# Nanobody mutations against ferrous iron transport protein A

The target was ferrous iron transport protein A from Actinomycetota.

Target sequence: MGPRHGQGKHSAGRRNSEVVRLGDLKPGTTGTIQRLSCNRRLRRRLMNMGVVAGTPFEIERVAPLGDPVELKLKDFHLTLRNEEAGDIWVEVDDE

Starting nanobody, numbered sequentially along the chain: DVQLVESGGGLVNPGGSLRLSCAASGRTISNDDMGWFRQAPGKEREFVVAILPEGITADAVSLEGRFTISRDNAKNTVYLQINSLRPEDTAVYYCASFKLGPGIRFSDTSFVDYWGQGTLVTVSS

This is the structural model for those sequences.
Amino acid sequence: MGPRHGQGKHSAGRRNSEVVRLGDLKPGTTGTIQRLSCNRRLRRRLMNMGVVAGTPFEIERVAPLGDPVELKLKDFHLTLRNEEAGDIWVEVDDE
Amino acid sequence: DVQLVESGGGLVNPGGSLRLSCAASGRTISNDDMGWFRQAPGKEREFVVAILPEGITADAVSLEGRFTISRDNAKNTVYLQINSLRPEDTAVYYCASFKLGPGIRFSDTSFVDYWGQGTLVTVSS
């Protein structure tokens, strides 16, 4: 059960700063926003609502088909379509 | 010239639900940031929910997800669905057109472009 390198491999429980898509996360997952890869208009809208690098988040709810996704920021929840959530890249906190 | 008119307020029992409407005239709101605020007696006006043209929505964490906004562009109208009503939800509810941005604290409503006149919701105690 030894740990493995994080480079090119994935192992649970390590503090590797792997960046993943927000849209792939399960409820209860926490982490930090890293970057946005959406088009300029949507990026501006999300950033104006506080979705910027360094912002902590929690996945609050994911609807049964994975769409929409509700994330919790400090003062409010944001509800996004999965396609928008797939353009938000995050670093997940260790459990 | 621009007018937001709320309706649907009234007296409701605790645990009940209510749907408020905000009909806009003088401008098409399909491309606006729209939202709902409320003001309880003796308190400052506070943020409840917002909806962006893209369909992204935001809601105040303190309200525990009991408030849902929706938009009907064909009717130039936004709605507020309030569920599991509690006496502390008693307030005047205001429709607003505004712009959300990073770092905005909703205790500072100076960014709101247009306000409605409000509709009173009273939850019996």

All structures and binding outcomes here were computed by a model, and none was measured in an assay.

## Isoleucine in place of Thr57, arginine in place of Gly101

Predicted binding was stronger with isoleucine in place of the binder's Thr57 and arginine in place of Gly101, and this design became the incumbent. In CDR2, position 57 kept its backbone hydrogen bond to the target's Thr79. In CDR3, position 101 only grazed the target's Asn48, before and after. These unchanged contacts did not explain the gain.

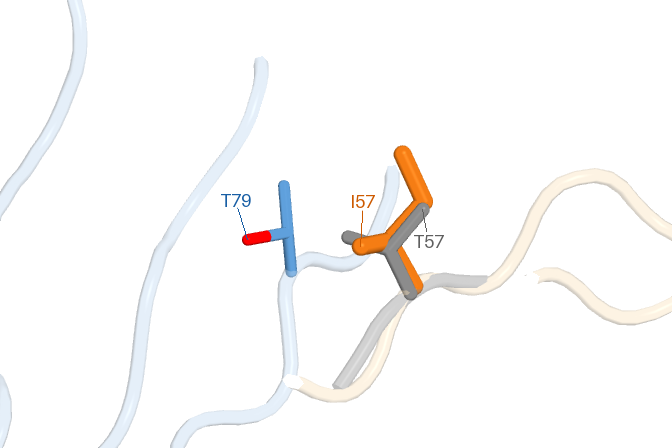
Isoleucine in place of Thr57 near Thr79, with the old side chain gray, the new one orange and the target's residues blue. In every panel, a dashed line is a polar contact in that particular model; the text counts only contacts that most of the models share.

## Aspartate in place of Pro53, tyrosine in place of Leu100

By the model's reckoning, the variant with aspartate in place of Pro53 and tyrosine in place of Leu100 bound far more weakly than the incumbent. Pro53 had brushed the target's Arg45, and Leu100 had rested against its Met49. The variant could not be placed reliably. Loosening CDR2 or crowding Met49 may have been responsible.

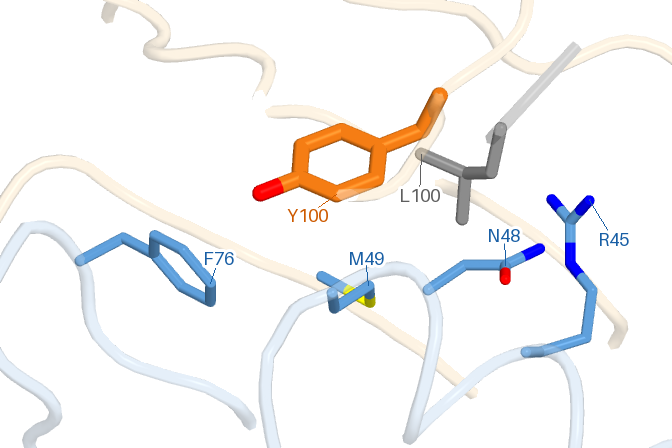
Tyrosine in place of Leu100, with the target's Arg45, Asn48, Met49 and Phe76.

## Glutamine in place of Leu52, serine in place of Ile57

With glutamine in place of Leu52 and serine in place of Ile57, the modelled hold loosened sharply. Leu52 had lain against the target's helical Arg45 and Met49, while Ile57 paired with its Thr79. No dependable pose emerged. Glutamine may have been too polar for that surface, and serine favors a strand less than isoleucine does, but neither was tested alone.

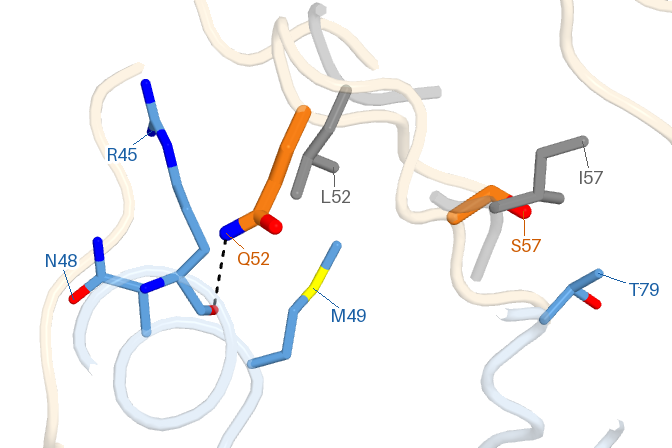
Glutamine in place of Leu52 and serine in place of Ile57, with the target's Arg45, Asn48, Met49 and Thr79.

## Tyrosine in place of Leu52, leucine in place of Ala58, tryptophan in place of Phe98

Binding was predicted to be stronger with tyrosine in place of Leu52, leucine in place of Ala58 and tryptophan in place of Phe98, and all three were carried forward. Ala58 had reached only the target's Phe76, whereas leucine also met Met49 and Leu78, plausibly filling a hydrophobic patch between helix and strand. Tyr52 kept the target's Arg45 but gave up Met49. Neither residue at 98 made steady contact.

The binder's framework Phe47 also gained the target's Phe76, Leu100 traded Met49 for Arg41 and Arg44, and Pro102 left Asn48. No single mutation could be credited.

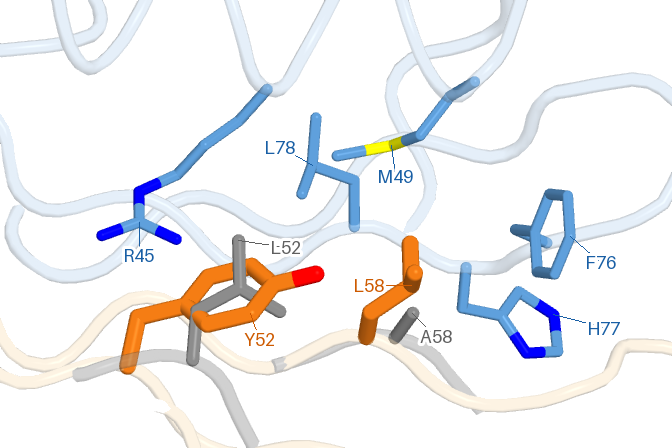
Leucine in place of Ala58 and tyrosine in place of Leu52, with the target's Arg45, Met49, Phe76, His77 and Leu78.

## Arginine in place of Tyr52

The model rated the variant with arginine in place of Tyr52 a far weaker binder than the incumbent. Tyrosine had lain against the target's Arg45, and arginine left the binding mode uncertain. Replacing an aromatic ring with a positive charge beside another arginine was probably unfavorable.

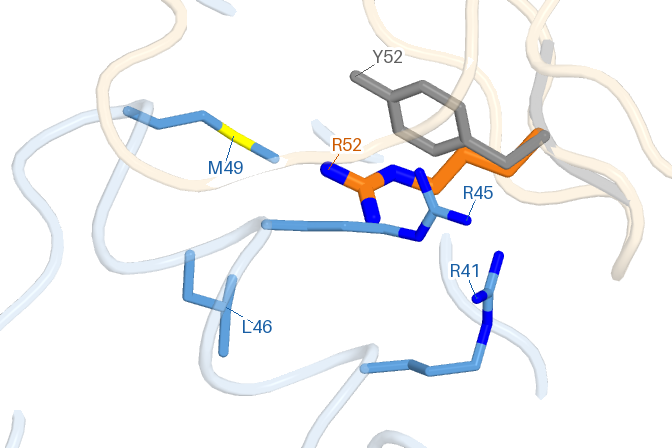
Arginine in place of Tyr52, laid onto the earlier design's pose, with the target's Arg41, Arg45, Leu46 and Met49.

## Glutamate in place of Asp33, alanine in place of Gly103

Given glutamate in place of Asp33 and alanine in place of Gly103, the predicted grip slackened greatly. Asp33 in CDR1 had formed a salt bridge with the target's Arg45, and the Gly103 backbone had hydrogen-bonded to its Asn48. The model found no trustworthy arrangement. The longer acid may have misplaced the charge, or alanine may have strained CDR3.

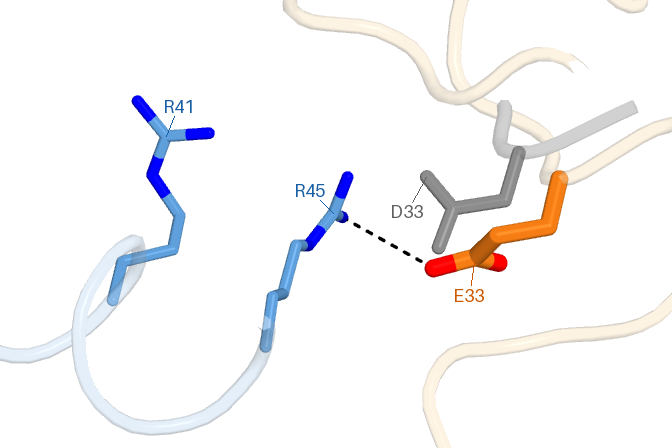
Glutamate in place of Asp33, with the target's Arg41 and Arg45.

## Leucine in place of Tyr52

Computed binding was far weaker with leucine in place of Tyr52. The tyrosine's contact with the target's Arg45 gave way to an unresolved pose. Leucine had served here in the starting design, so its suitability apparently depended on the other mutations, perhaps the larger Leu58 nearby.

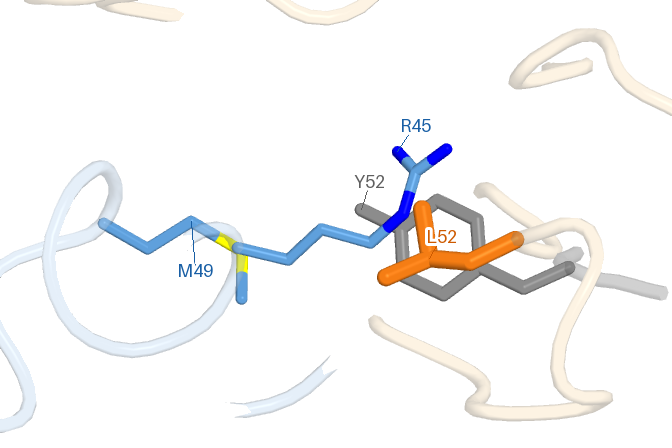
Leucine in place of Tyr52, with the target's Arg45 and Met49.

## Valine in place of Tyr52

In the model's estimate, the variant with valine in place of Tyr52 bound far more weakly than the incumbent. It too lacked a reliable pose. Together, the arginine, leucine and valine results suggested that this incumbent needed a broad ring against the target's Arg45, and that hydrophobicity alone was insufficient.

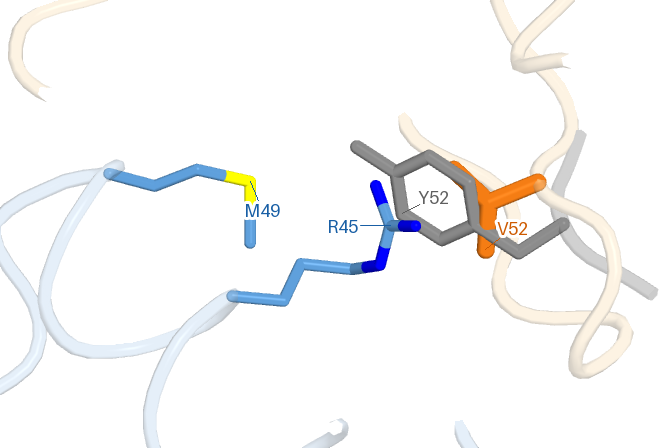
Valine in place of Tyr52, with the target's Arg45 and Met49.

## Isoleucine in place of Arg101, leucine in place of Pro102 and Ile104

With isoleucine in place of Arg101 and leucine in place of both Pro102 and Ile104, the expected hold loosened. Position 101 kept the backbone hydrogen bond it now made to the target's Asn48. Position 102 lost the target's Arg44, and position 104 lost its hydrogen bond and close fit with Asn48; both leucines merely skimmed that asparagine. The binder's Leu100 left Arg41, although Tyr52 gained Met49. CDR3 seemed to sit less snugly along the helix.

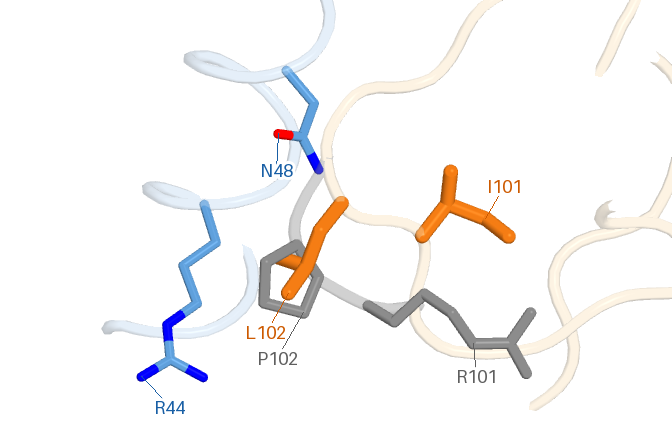
Leucine in place of Pro102 and isoleucine in place of Arg101, with the target's Arg44 and Asn48.

## Valine in place of Leu58

Predicted binding was far weaker with valine in place of Leu58. The shorter side chain still touched the target's Met49 and Phe76 but no longer reached Leu78. The binder's Ile56 gained Leu42, while Ile104 lost its hydrogen bond to Asn48. This lone mutation suggested that filling the hydrophobic patch as far as Leu78 mattered.

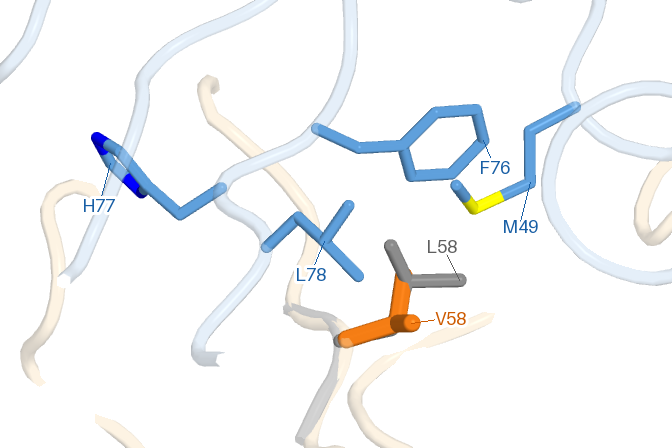
Valine in place of Leu58, with the target's Met49, Phe76, His77 and Leu78.

## Alanine in place of Ile56, asparagine in place of Asp59

The model judged the variant with alanine in place of Ile56 and asparagine in place of Asp59 a far weaker binder than the incumbent. Ile56 had nestled against the target's Leu80 and Glu84. Asp59 had held its His77 through backbone pairing, a further hydrogen bond and close contact, despite the like-charged Glu70 nearby. The complex became uncertain, and any relief of repulsion apparently failed to offset the lost bulk or altered hydrogen bonding.

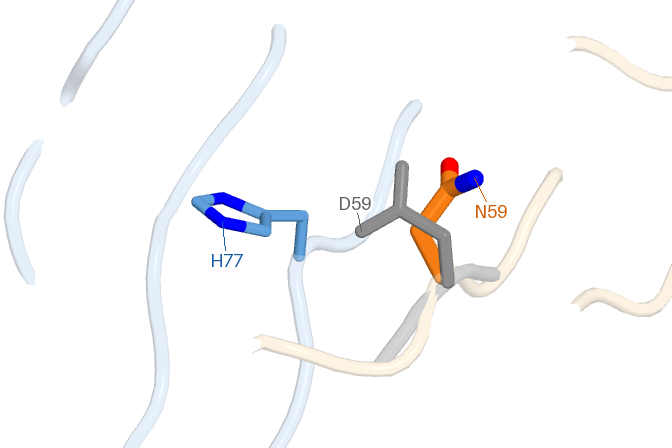
Asparagine in place of Asp59, with the target's His77.

## Leucine in place of Tyr52, arginine in place of Glu54, methionine in place of Leu58

Once leucine stood in place of Tyr52, arginine in place of Glu54 and methionine in place of Leu58, the modelled hold loosened drastically. The original residues had supplied contact and a salt bridge with the target's Arg45, and filled its hydrophobic patch. No credible pose remained. Leucine at 52 had already been very costly alone, so little could be inferred about the other two.

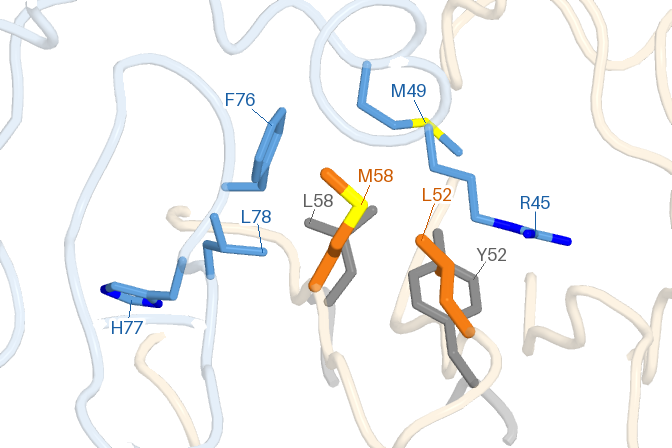
Methionine in place of Leu58 and leucine in place of Tyr52, with the target's Arg45, Met49, Phe76, His77 and Leu78.

## Arginine in place of Asp59, histidine in place of Arg101

Binding was computed to be far weaker with arginine in place of Asp59 and histidine in place of Arg101. Arg59 formed a salt bridge with the target's Glu70 and kept backbone pairing and contact with His77, but lost the additional hydrogen bond. His101 retained the backbone bond to the target's Asn48. The binder's Glu54 settled against Arg45, while Leu100 and Pro102 left Arg41 and Arg44, respectively. The new charge pair seemingly could not repay these losses.

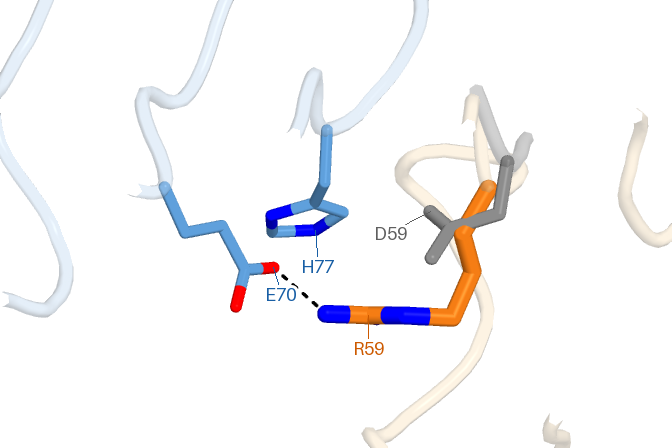
Arginine in place of Asp59, with the target's Glu70 and His77.

## Serine in place of Asp59, valine in place of Ile104

By the model's account, the variant with serine in place of Asp59 and valine in place of Ile104 bound more weakly than the incumbent. Serine removed the like charge near the target's Glu70 but kept only backbone pairing with His77. Val104 touched the target's Asn48 without the hydrogen bond, and the binder's Ile56 gained Leu42. Aspartate's hold on His77 may have outweighed its repulsion, though every replacement at 59 came with another mutation.

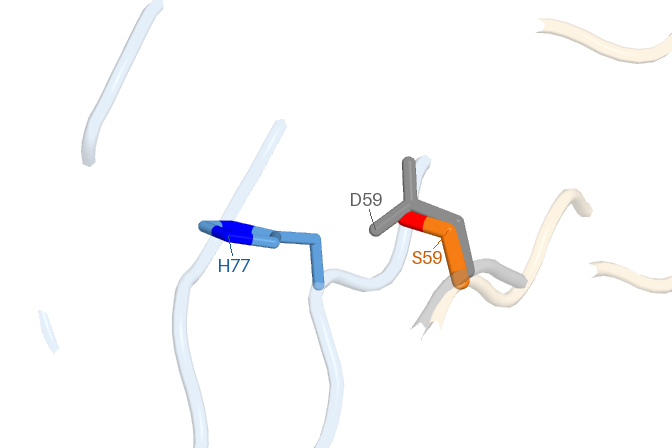
Serine in place of Asp59, with the target's His77.

## Glycine in place of Glu54

With glycine in place of Glu54, the predicted hold tightened greatly, and the variant became the incumbent. Glutamate's salt bridge with the target's Arg45 disappeared, and glycine only brushed Arg81 and Glu84. The binder's Tyr52 gained Met49 and Pro53 closed onto Arg45, although Ile104 lost its hydrogen bond to Asn48. Glycine's small size and backbone freedom probably let CDR2 settle closer to the helix, while Asp33 still paired with Arg45.

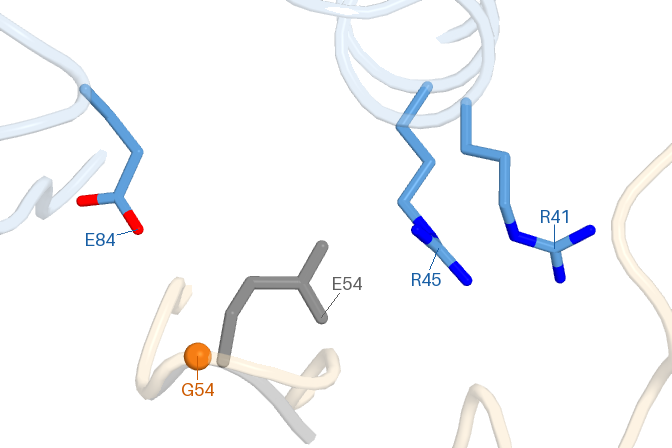
Glycine in place of Glu54, with the target's Arg41, Arg45 and Glu84.

## Histidine in place of Ile56, lysine in place of Ile104

Modelled binding was far weaker with histidine in place of Ile56 and lysine in place of Ile104. Ile56 had fitted against the target's Leu42, Leu80 and Glu84, and Ile104 against its Asn48. The variant could not be positioned with confidence. A polar ring among leucines, or a positive charge near the arginine-rich helix, could each have been responsible.

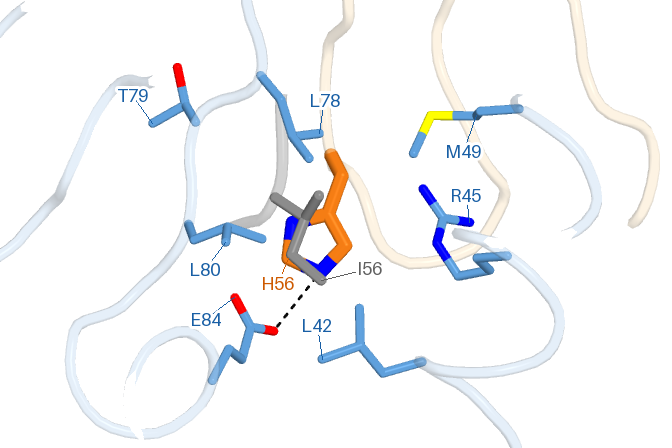
Histidine in place of Ile56, with the target's Leu42, Arg45, Met49, Leu78, Thr79, Leu80 and Glu84.

## The final design and what the target favored

The best design carried Tyr52, Gly54, Ile57, Leu58, Trp98 and Arg101. It was predicted to bind far more strongly than the start, with a confidently modelled interface.

Final sequence: DVQLVESGGGLVNPGGSLRLSCAASGRTISNDDMGWFRQAPGKEREFVVAIYPGGIILDAVSLEGRFTISRDNAKNTVYLQINSLRPEDTAVYYCASWKLRPGIRFSDTSFVDYWGQGTLVTVSS

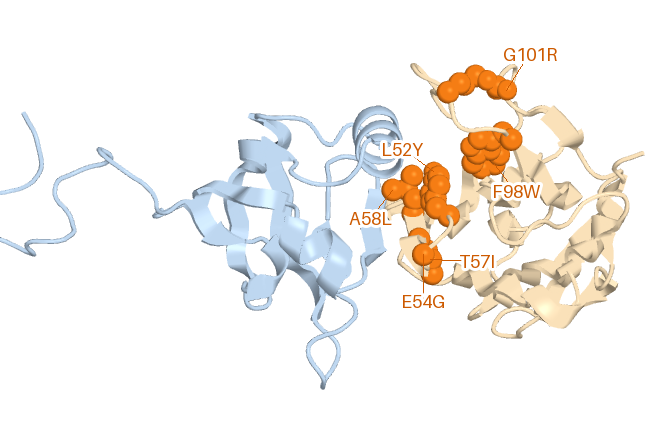
The whole final complex, with the target pale blue, the binder pale orange and the side chains that differ from the start as orange spheres.

The predictions favored a binder that gripped both strand and helix. Along the strand, the binder's Ile57, Asp59 and Val61 paired through their backbones with the target's Thr79, His77 and Asp75. Hydrophobic side chains flanked this pairing: Leu58 reached Met49, Phe76 and Leu78, Ile56 met Leu42 and Leu80, and Phe47 and Phe106 lay against Phe76.

On the helix, the favored arrangement set the binder's Asp33, Tyr52 and Pro53 around the target's Arg45, with glycine at 54. The binder's Leu100 and Pro102 lay along the helical arginines, while the backbones of 101 and 103 hydrogen-bonded to Asn48, with Ile104 alongside.

Single mutations argued most clearly against shortening Leu58 or removing the ring at 52 in this background. Combined mutations cautioned, less directly, against small or polar residues at 56, replacing Asp59 and reshaping CDR3. Salt bridges were a poor guide, since the design that gained one at 59 fared far worse in the predictions and the one that surrendered one at 54 fared far better.